Scientist: Which surface of the target does the binder cover?

Colleague: A face of the beta sheet and an adjoining loop on small ribosomal subunit protein bS6, from Caldilineaceae.

Scientist: Here is the target sequence: MEGAEAREYELVYILQPELNDDSINSFDTRLCDAIAAQGGADIVTEAWGKRNLAYPIKRYFEGYYILHRFQMPSNGTEEVERVLRFSEDVVRYLLMRSED

And the starting minibinder, 90 residues long: SDEVIKEIKKLIKKLYEYMLKKGRKKSYYYLTFMSEDFDDAWLKIYEDGSYSFILKRDGKKYIVKDLDELFKKYGIDEKELLEDLKNLLR

The two are predicted to dock like this:
């Protein structure tokens, strides 16, 4: 819907642990730019650092967790998820409306 | 079993205490317990110490706030969840 009202979202995603800081920052910048391009605003970021995974994924025993909270029209979620799905470095992600 | 459920609650409380120690108002953990019914699962811990499980299947999300419902309705294995929590805390 054109001009869809903004809703508050939470996005948690996990990057593979072998990335250096520049690669982590570069991807996160691209992701935040995609959020902004979809009308996203007021992005609050919490970098949680490297955490253990409950079991290994592609032989990784840990990953970098990043949380974003932001406001965005609901019609932008498809593009944000596309960016996450097509990155080889994203292990897993969860995009939720904050009220969920 | 009652003993496994008690240990699960104890470990989630430890994750909650860690969340508070880090000054965070919420936390998410990716869970990997084996289930043919779901693609992945997450544990969310809220500021007040309550928690929910987010189960994903075929693009749909199921939010489960009760452990008995998680095990009985959604078929999640208690011992696998316990092992996931232990691994998160190691």
């Amino acid at each position: 819907m054109e001009g869809a009202e903004a809703r508050e979202y939470e996005l948690v995603y996990i990057l593979q642990p072998e990335l250096n800081d520049d690669s982590i920052n570069s991807f996160d910048t691209r992701l935040c730019d995609a959020i902004a391009a979809q009308g996203g605003a007021d992005i609050v970021t919490e970098a949680w650092g490297k955490r253990n995974l409950a079991y290994p994924i592609k032989r990784y025993f840990e990953g970098y967790y990043i949380l974003h909270r932001f406001q965005m029209p609901s019609n932008g979620t498809e593009e944000v998820e596309r960016v996450l799905r097509f990155s080889e470095d994203v292990v897993r992600y969860l995009l939720m409306r904050s009220e969920d | 079993s009652d003993e496994v459920i008690k240990e699960i609650k104890k470990l989630i409380k430890k994750l909650y205490e860690y969340m508070l120690k880090k000054g965070r108002k919420k936390s998410y953990y990716y869970l990997t317990f084996m289930s043919e019914d779901f693609d992945d699962a997450w544990l969310k811990i809220y500021e007040d110490g309550s928690y929910s499980f987010i189960l994903k299947r075929d693009g749909k999300k199921y939010i489960v706030k009760d452990l008995d419902e998680l095990f009985k309705k959604y078929g999640i294995d208690e011992k696998e969840l316990l092992e996931d929590l232990k691994n998160l805390l190691r």

How do they meet?

Colleague: All structures and outcomes here are computed predictions, so real binding may differ. Binder Y28 and W42 cover a hydrophobic patch around target V12 and L94, while binder K26 and K44 form salt bridges with target E10. The binder's third helix rests against A54 in the target loop.

Scientist: Does M34E retain less affinity than the starting design?

Colleague: No, it is predicted to hold more, and becomes the parent sequence. This loop methionine has no steady target contact, and glutamate only grazes target Y55. A charged residue may suit an exposed position, but the contacts explain little.

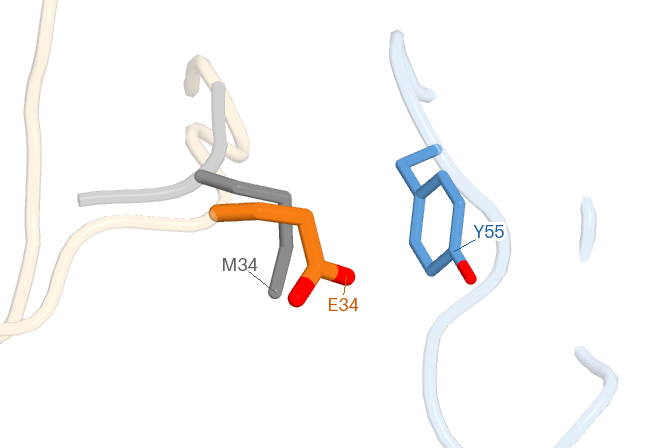
M34E near target Y55, with the old side chain gray, the new one orange and target residues blue. The close-ups each come from a single predicted structure, whose polar contacts are dashed; the discussion ignores those that don't recur across predictions.

Scientist: Where does Y28N stand relative to the parent sequence?

Colleague: Far behind in predicted binding. The tyrosine, in the first strand, hydrogen-bonds to target E10 and covers V12, L67 and L94. Asparagine keeps the bond but lies against target M96 as the binder shifts. That suggests the bond cannot substitute for the ring's hydrophobic packing.

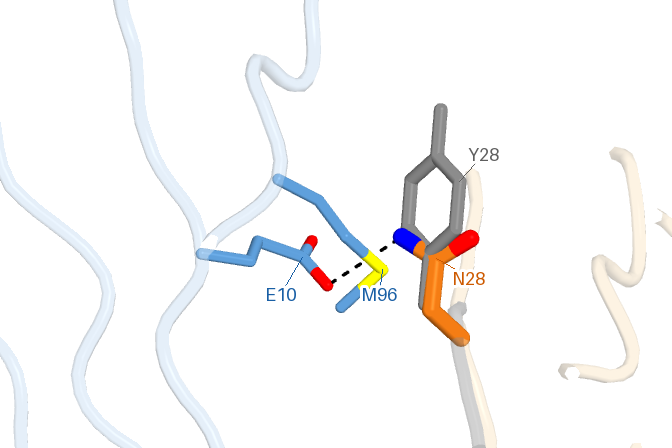
Y28N with target E10 and M96, the old binder overlaid on the new pose.

Scientist: Your verdict on T32V: tighter, looser or the same?

Colleague: Much looser, by prediction. This first-strand threonine touches target Y55, and with valine the binder has no reliable placement. The side chains are similar in size, so the lost hydroxyl may matter.

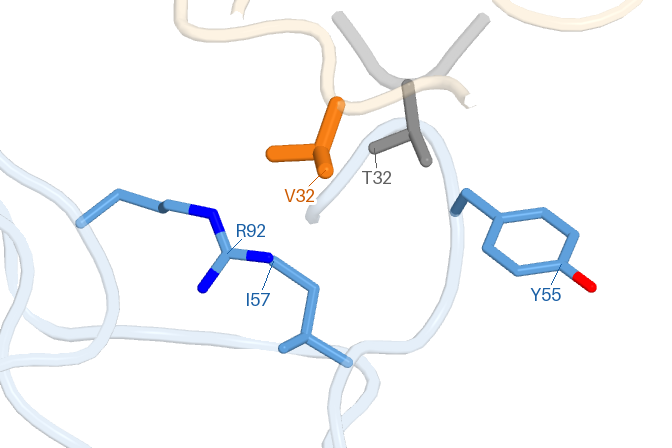
T32V overlaid on the earlier pose, with target Y55, I57 and R92.

Scientist: Does the L20A mutant lose affinity?

Colleague: No, it is expected to gain, and the edit is carried forward. Neither residue at this first-helix position steadily touches the target, but the binder shifts. Its M19 gains packing and a backbone hydrogen bond with target R51, its K26 trades packing against target E10 for E46, and its R24 leaves target W48 and the like-charged R51. The smaller side chain may allow this reseating.

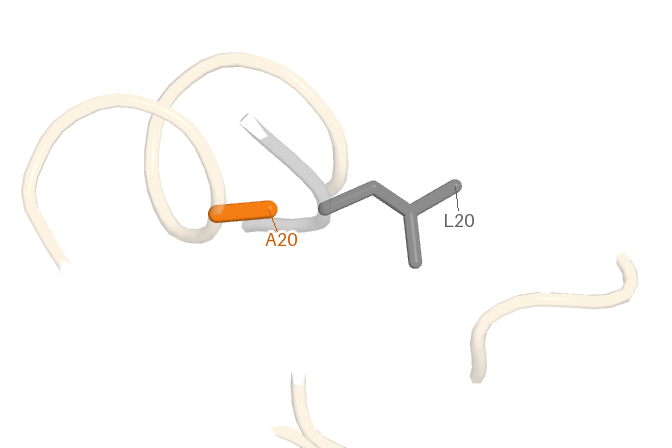
L20A, with the old binder overlaid on the new pose and no target residue close enough to draw.

Scientist: Where does D84N place?

Colleague: Ahead in modelled binding, so it joins the parent sequence. Aspartate and asparagine both meet target A54 from the third helix. Removing a charge beside a nonpolar residue may help, though the unchanged contact cannot establish that.

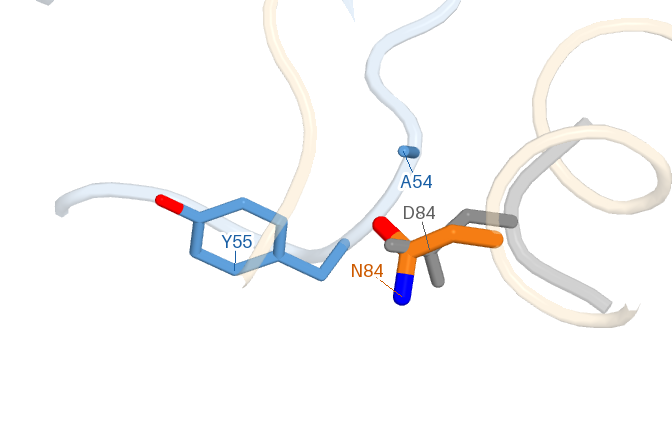
D84N beside target A54 and Y55.

Scientist: Is Y18L tighter, looser or the same?

Colleague: Looser, as computed. From the first helix, tyrosine lies against target R51 and N52 and hydrogen-bonds to both the side chain and backbone of N52. Leucine offers only a backbone hydrogen bond to R51, and binder M19 loses touch with target Y65.

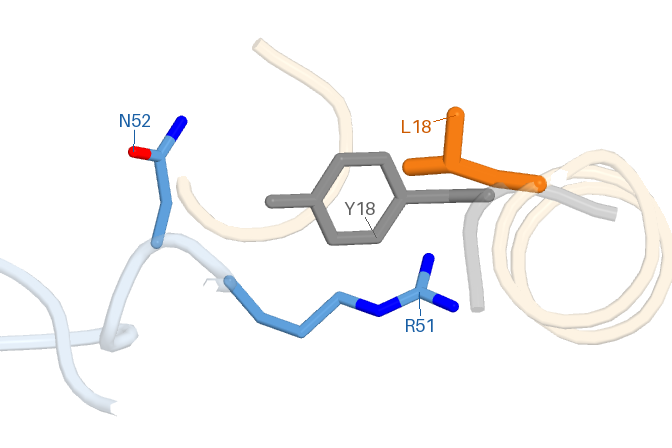
Y18L beside target R51 and N52.

Scientist: Does Y18R retain less affinity than the parent sequence?

Colleague: Yes, less is predicted. Arginine loses the tyrosine's bonds to target N52 and scarcely reaches R51. Although it can donate hydrogen bonds, it apparently lacks the shape to replace tyrosine here.

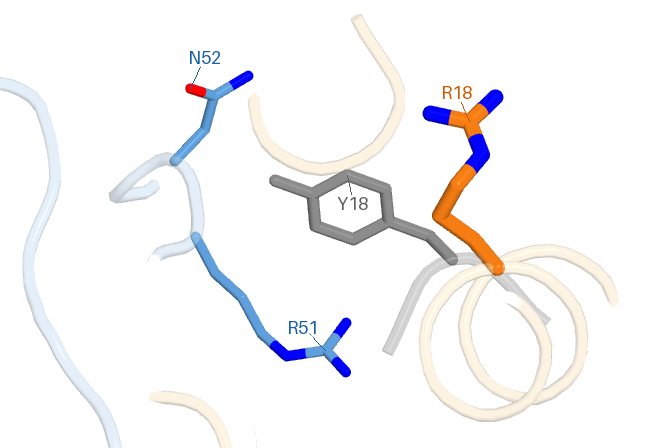
Y18R with target R51 and N52.

Scientist: How does M19A compare?

Colleague: It falls far behind in the predictions. This first-helix methionine nestles among target W48, R51 and Y65. Alanine keeps only the backbone hydrogen bond to R51, and neighboring binder Y18 loses packing against R51 and N52. The long side chain probably anchors this part of the helix.

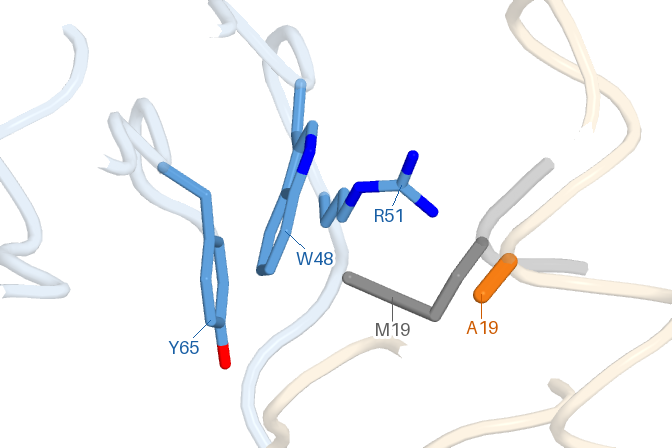
M19A with target W48, R51 and Y65.

Scientist: What is the verdict on W42F?

Colleague: Looser predicted binding. The second-strand tryptophan spans target V12, I14, R92, Y93 and L94. Phenylalanine no longer reaches I14 or R92, suggesting that the larger ring fits this broad patch better. Binder T32 picks up target I14 and Y65 without making up the loss.

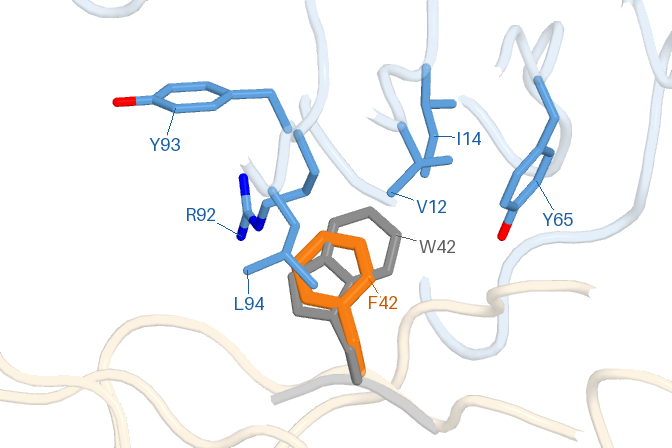
W42F with target V12, I14, Y65, R92, Y93 and L94.

Scientist: Does Y18W give up affinity?

Colleague: Yes, it is expected to bind less well. Tryptophan only brushes target R51 and loses the bonds to N52. Leucine, arginine and tryptophan all forfeit those bonds, so the position seems to need tyrosine's particular pairing of ring and hydroxyl.

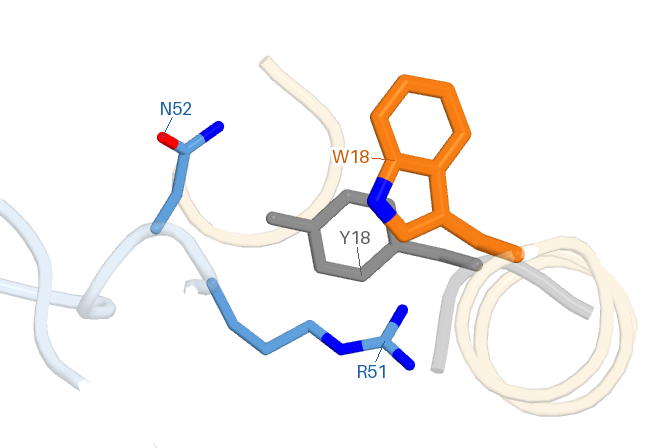
Y18W near target R51 and N52.

Scientist: Where does L88K stand?

Colleague: Far behind the parent sequence in computed binding. The third-helix leucine sits against target L53 and A54. Lysine still hydrogen-bonds with target N52 but loses that nonpolar packing, and binder Y18 loses its own bonds to N52. A charged side chain seems poorly suited to this hydrophobic stretch.

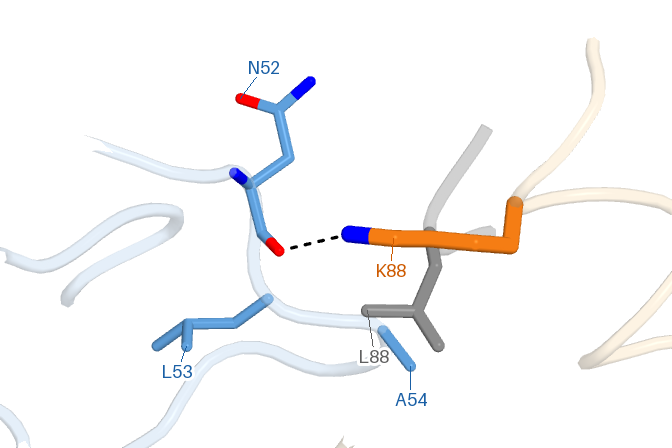
L88K with target N52, L53 and A54.

Scientist: Tighter, looser or the same for E34P?

Colleague: About the same, by prediction, and the parent sequence keeps glutamate. Both loop residues rest against target Y55, although with proline, binder N84 leaves target A54. The negative charge therefore seems dispensable.

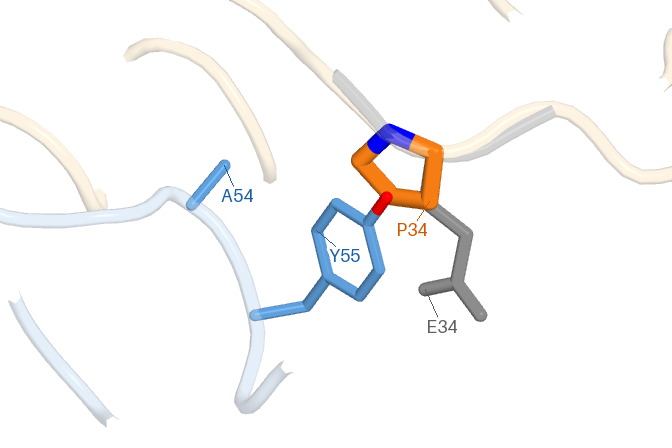
E34P near target A54 and Y55.

Scientist: Does the Y29R mutant hold less affinity?

Colleague: Yes, far less in the model. The first-strand tyrosine leans on target W48. Arginine keeps that contact and adds a salt bridge to target E46, but binder Y18 loses its hold on target N52. The new charge pair apparently cannot offset the disturbance.

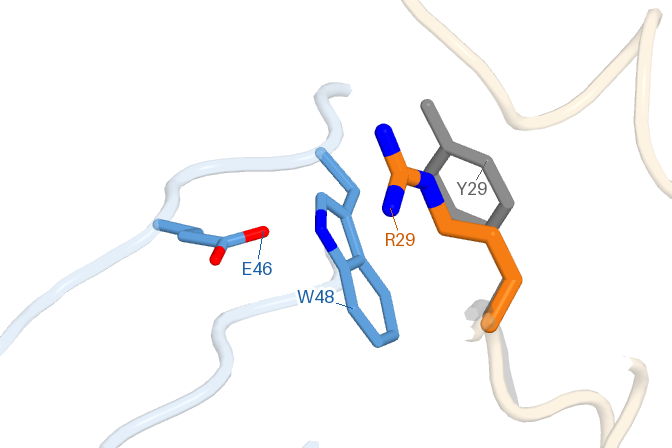
Y29R with target E46 and W48.

Scientist: How does N84L stand against the parent sequence?

Colleague: Far behind in predicted binding. Leucine touches target Y55 as well as A54, and binder T32 and F33 gain hydrogen bonds to target R92. However, binder Y18 loses a bond to target N52, and binder K21 leaves target R51. The interface may be pulled out of alignment, though these contacts do not clearly explain so large a drop.

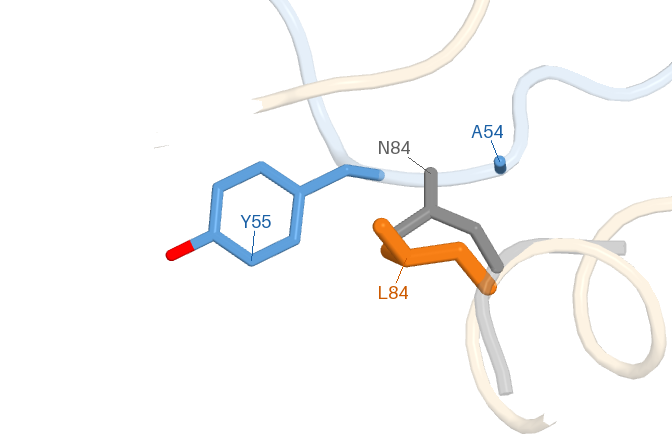
N84L beside target A54 and Y55.

Scientist: Your verdict on L31Q?

Colleague: Much looser, as modelled. This first-strand leucine only skims target Y65, yet the glutamine mutant cannot be placed with confidence. Direct contact does not explain that; leucine may support the binder's own fold.

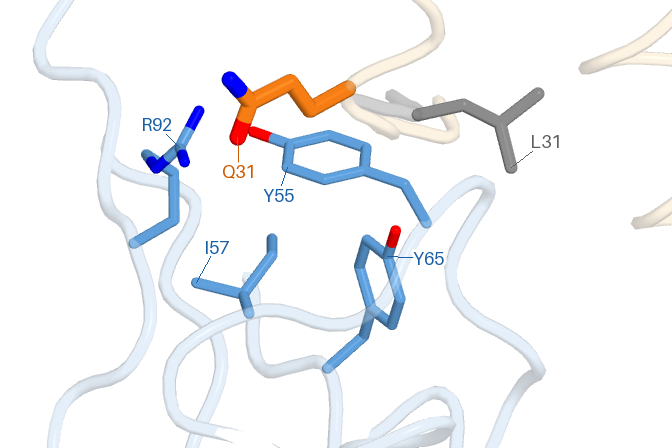
L31Q overlaid on the earlier pose, with target Y55, I57, Y65 and R92.

Scientist: Does Y30V retain less affinity?

Colleague: Yes, far less is expected. In the parent sequence, this first-strand tyrosine hydrogen-bonds to target E10 and covers V12, W48, L67 and L94, the site binder Y28 occupies in the starting design. Valine lacks both the reach and the hydroxyl, which may be why no dependable binding arrangement emerges.

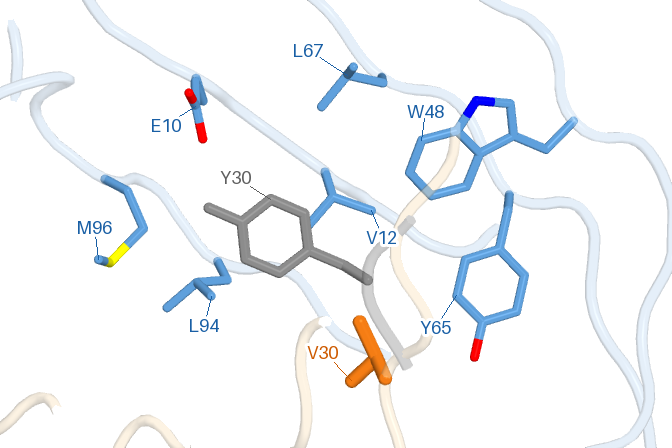
Y30V overlaid on the earlier pose, with target residues including E10, V12, W48, L67 and L94.

Scientist: Where does Y29L place?

Colleague: Far behind in the predictions. Tyrosine meets target W48, whereas leucine leaves the binder's position uncertain. Together with the arginine result, this suggests a need for an aromatic ring.

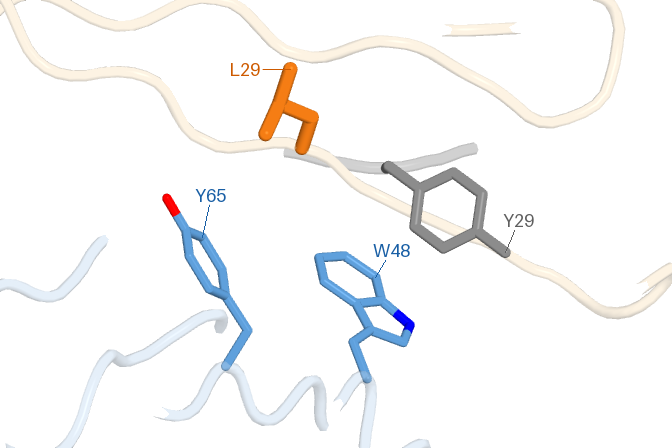
Y29L overlaid on the earlier pose, with target W48 and Y65.

Scientist: Which design comes out best overall?

Colleague: The one carrying L20A/M34E/D84N. It is predicted to bind far better than the start, with a confidently modelled interface. Its sequence is: SDEVIKEIKKLIKKLYEYMAKKGRKKSYYYLTFESEDFDDAWLKIYEDGSYSFILKRDGKKYIVKDLDELFKKYGIDEKELLENLKNLLR

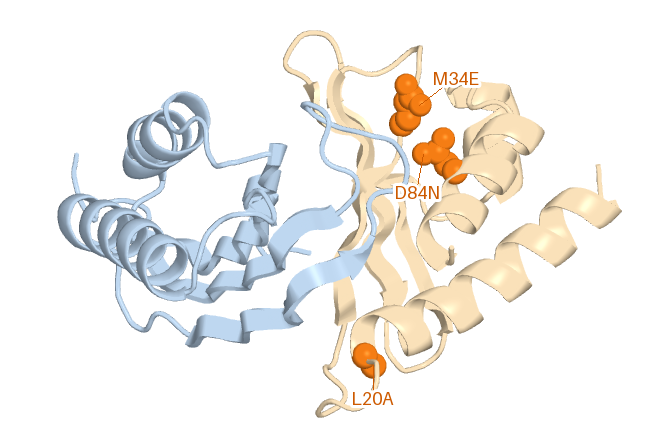
The final complex, with the target pale blue, the binder pale orange and the L20A/M34E/D84N side chains as orange spheres.

Scientist: What does this target want from a binder?

Colleague: The predictions favor large aromatics over the target's hydrophobic sheet: binder Y30 and W42 around target V12 and L94, and binder Y29 against target W48. Target E10 takes hydrogen bonds from binder Y28 and Y30 and a salt bridge from K44.

At the sheet's edge, they favor tyrosine at binder position 18 for target N52, and a long nonpolar methionine at 19 for target W48, R51 and Y65. Along the target loop, they favor hydrophobic leucine at binder position 88 and neutral, polar asparagine at 84. Binder A20, L31 and T32 are preferred despite little direct contact, while position 34 accepts glutamate or proline.

They disfavor shrinking the anchoring side chains, putting lysine against the nonpolar loop, and gaining a local contact at the expense of the bonds between binder Y18 and target N52.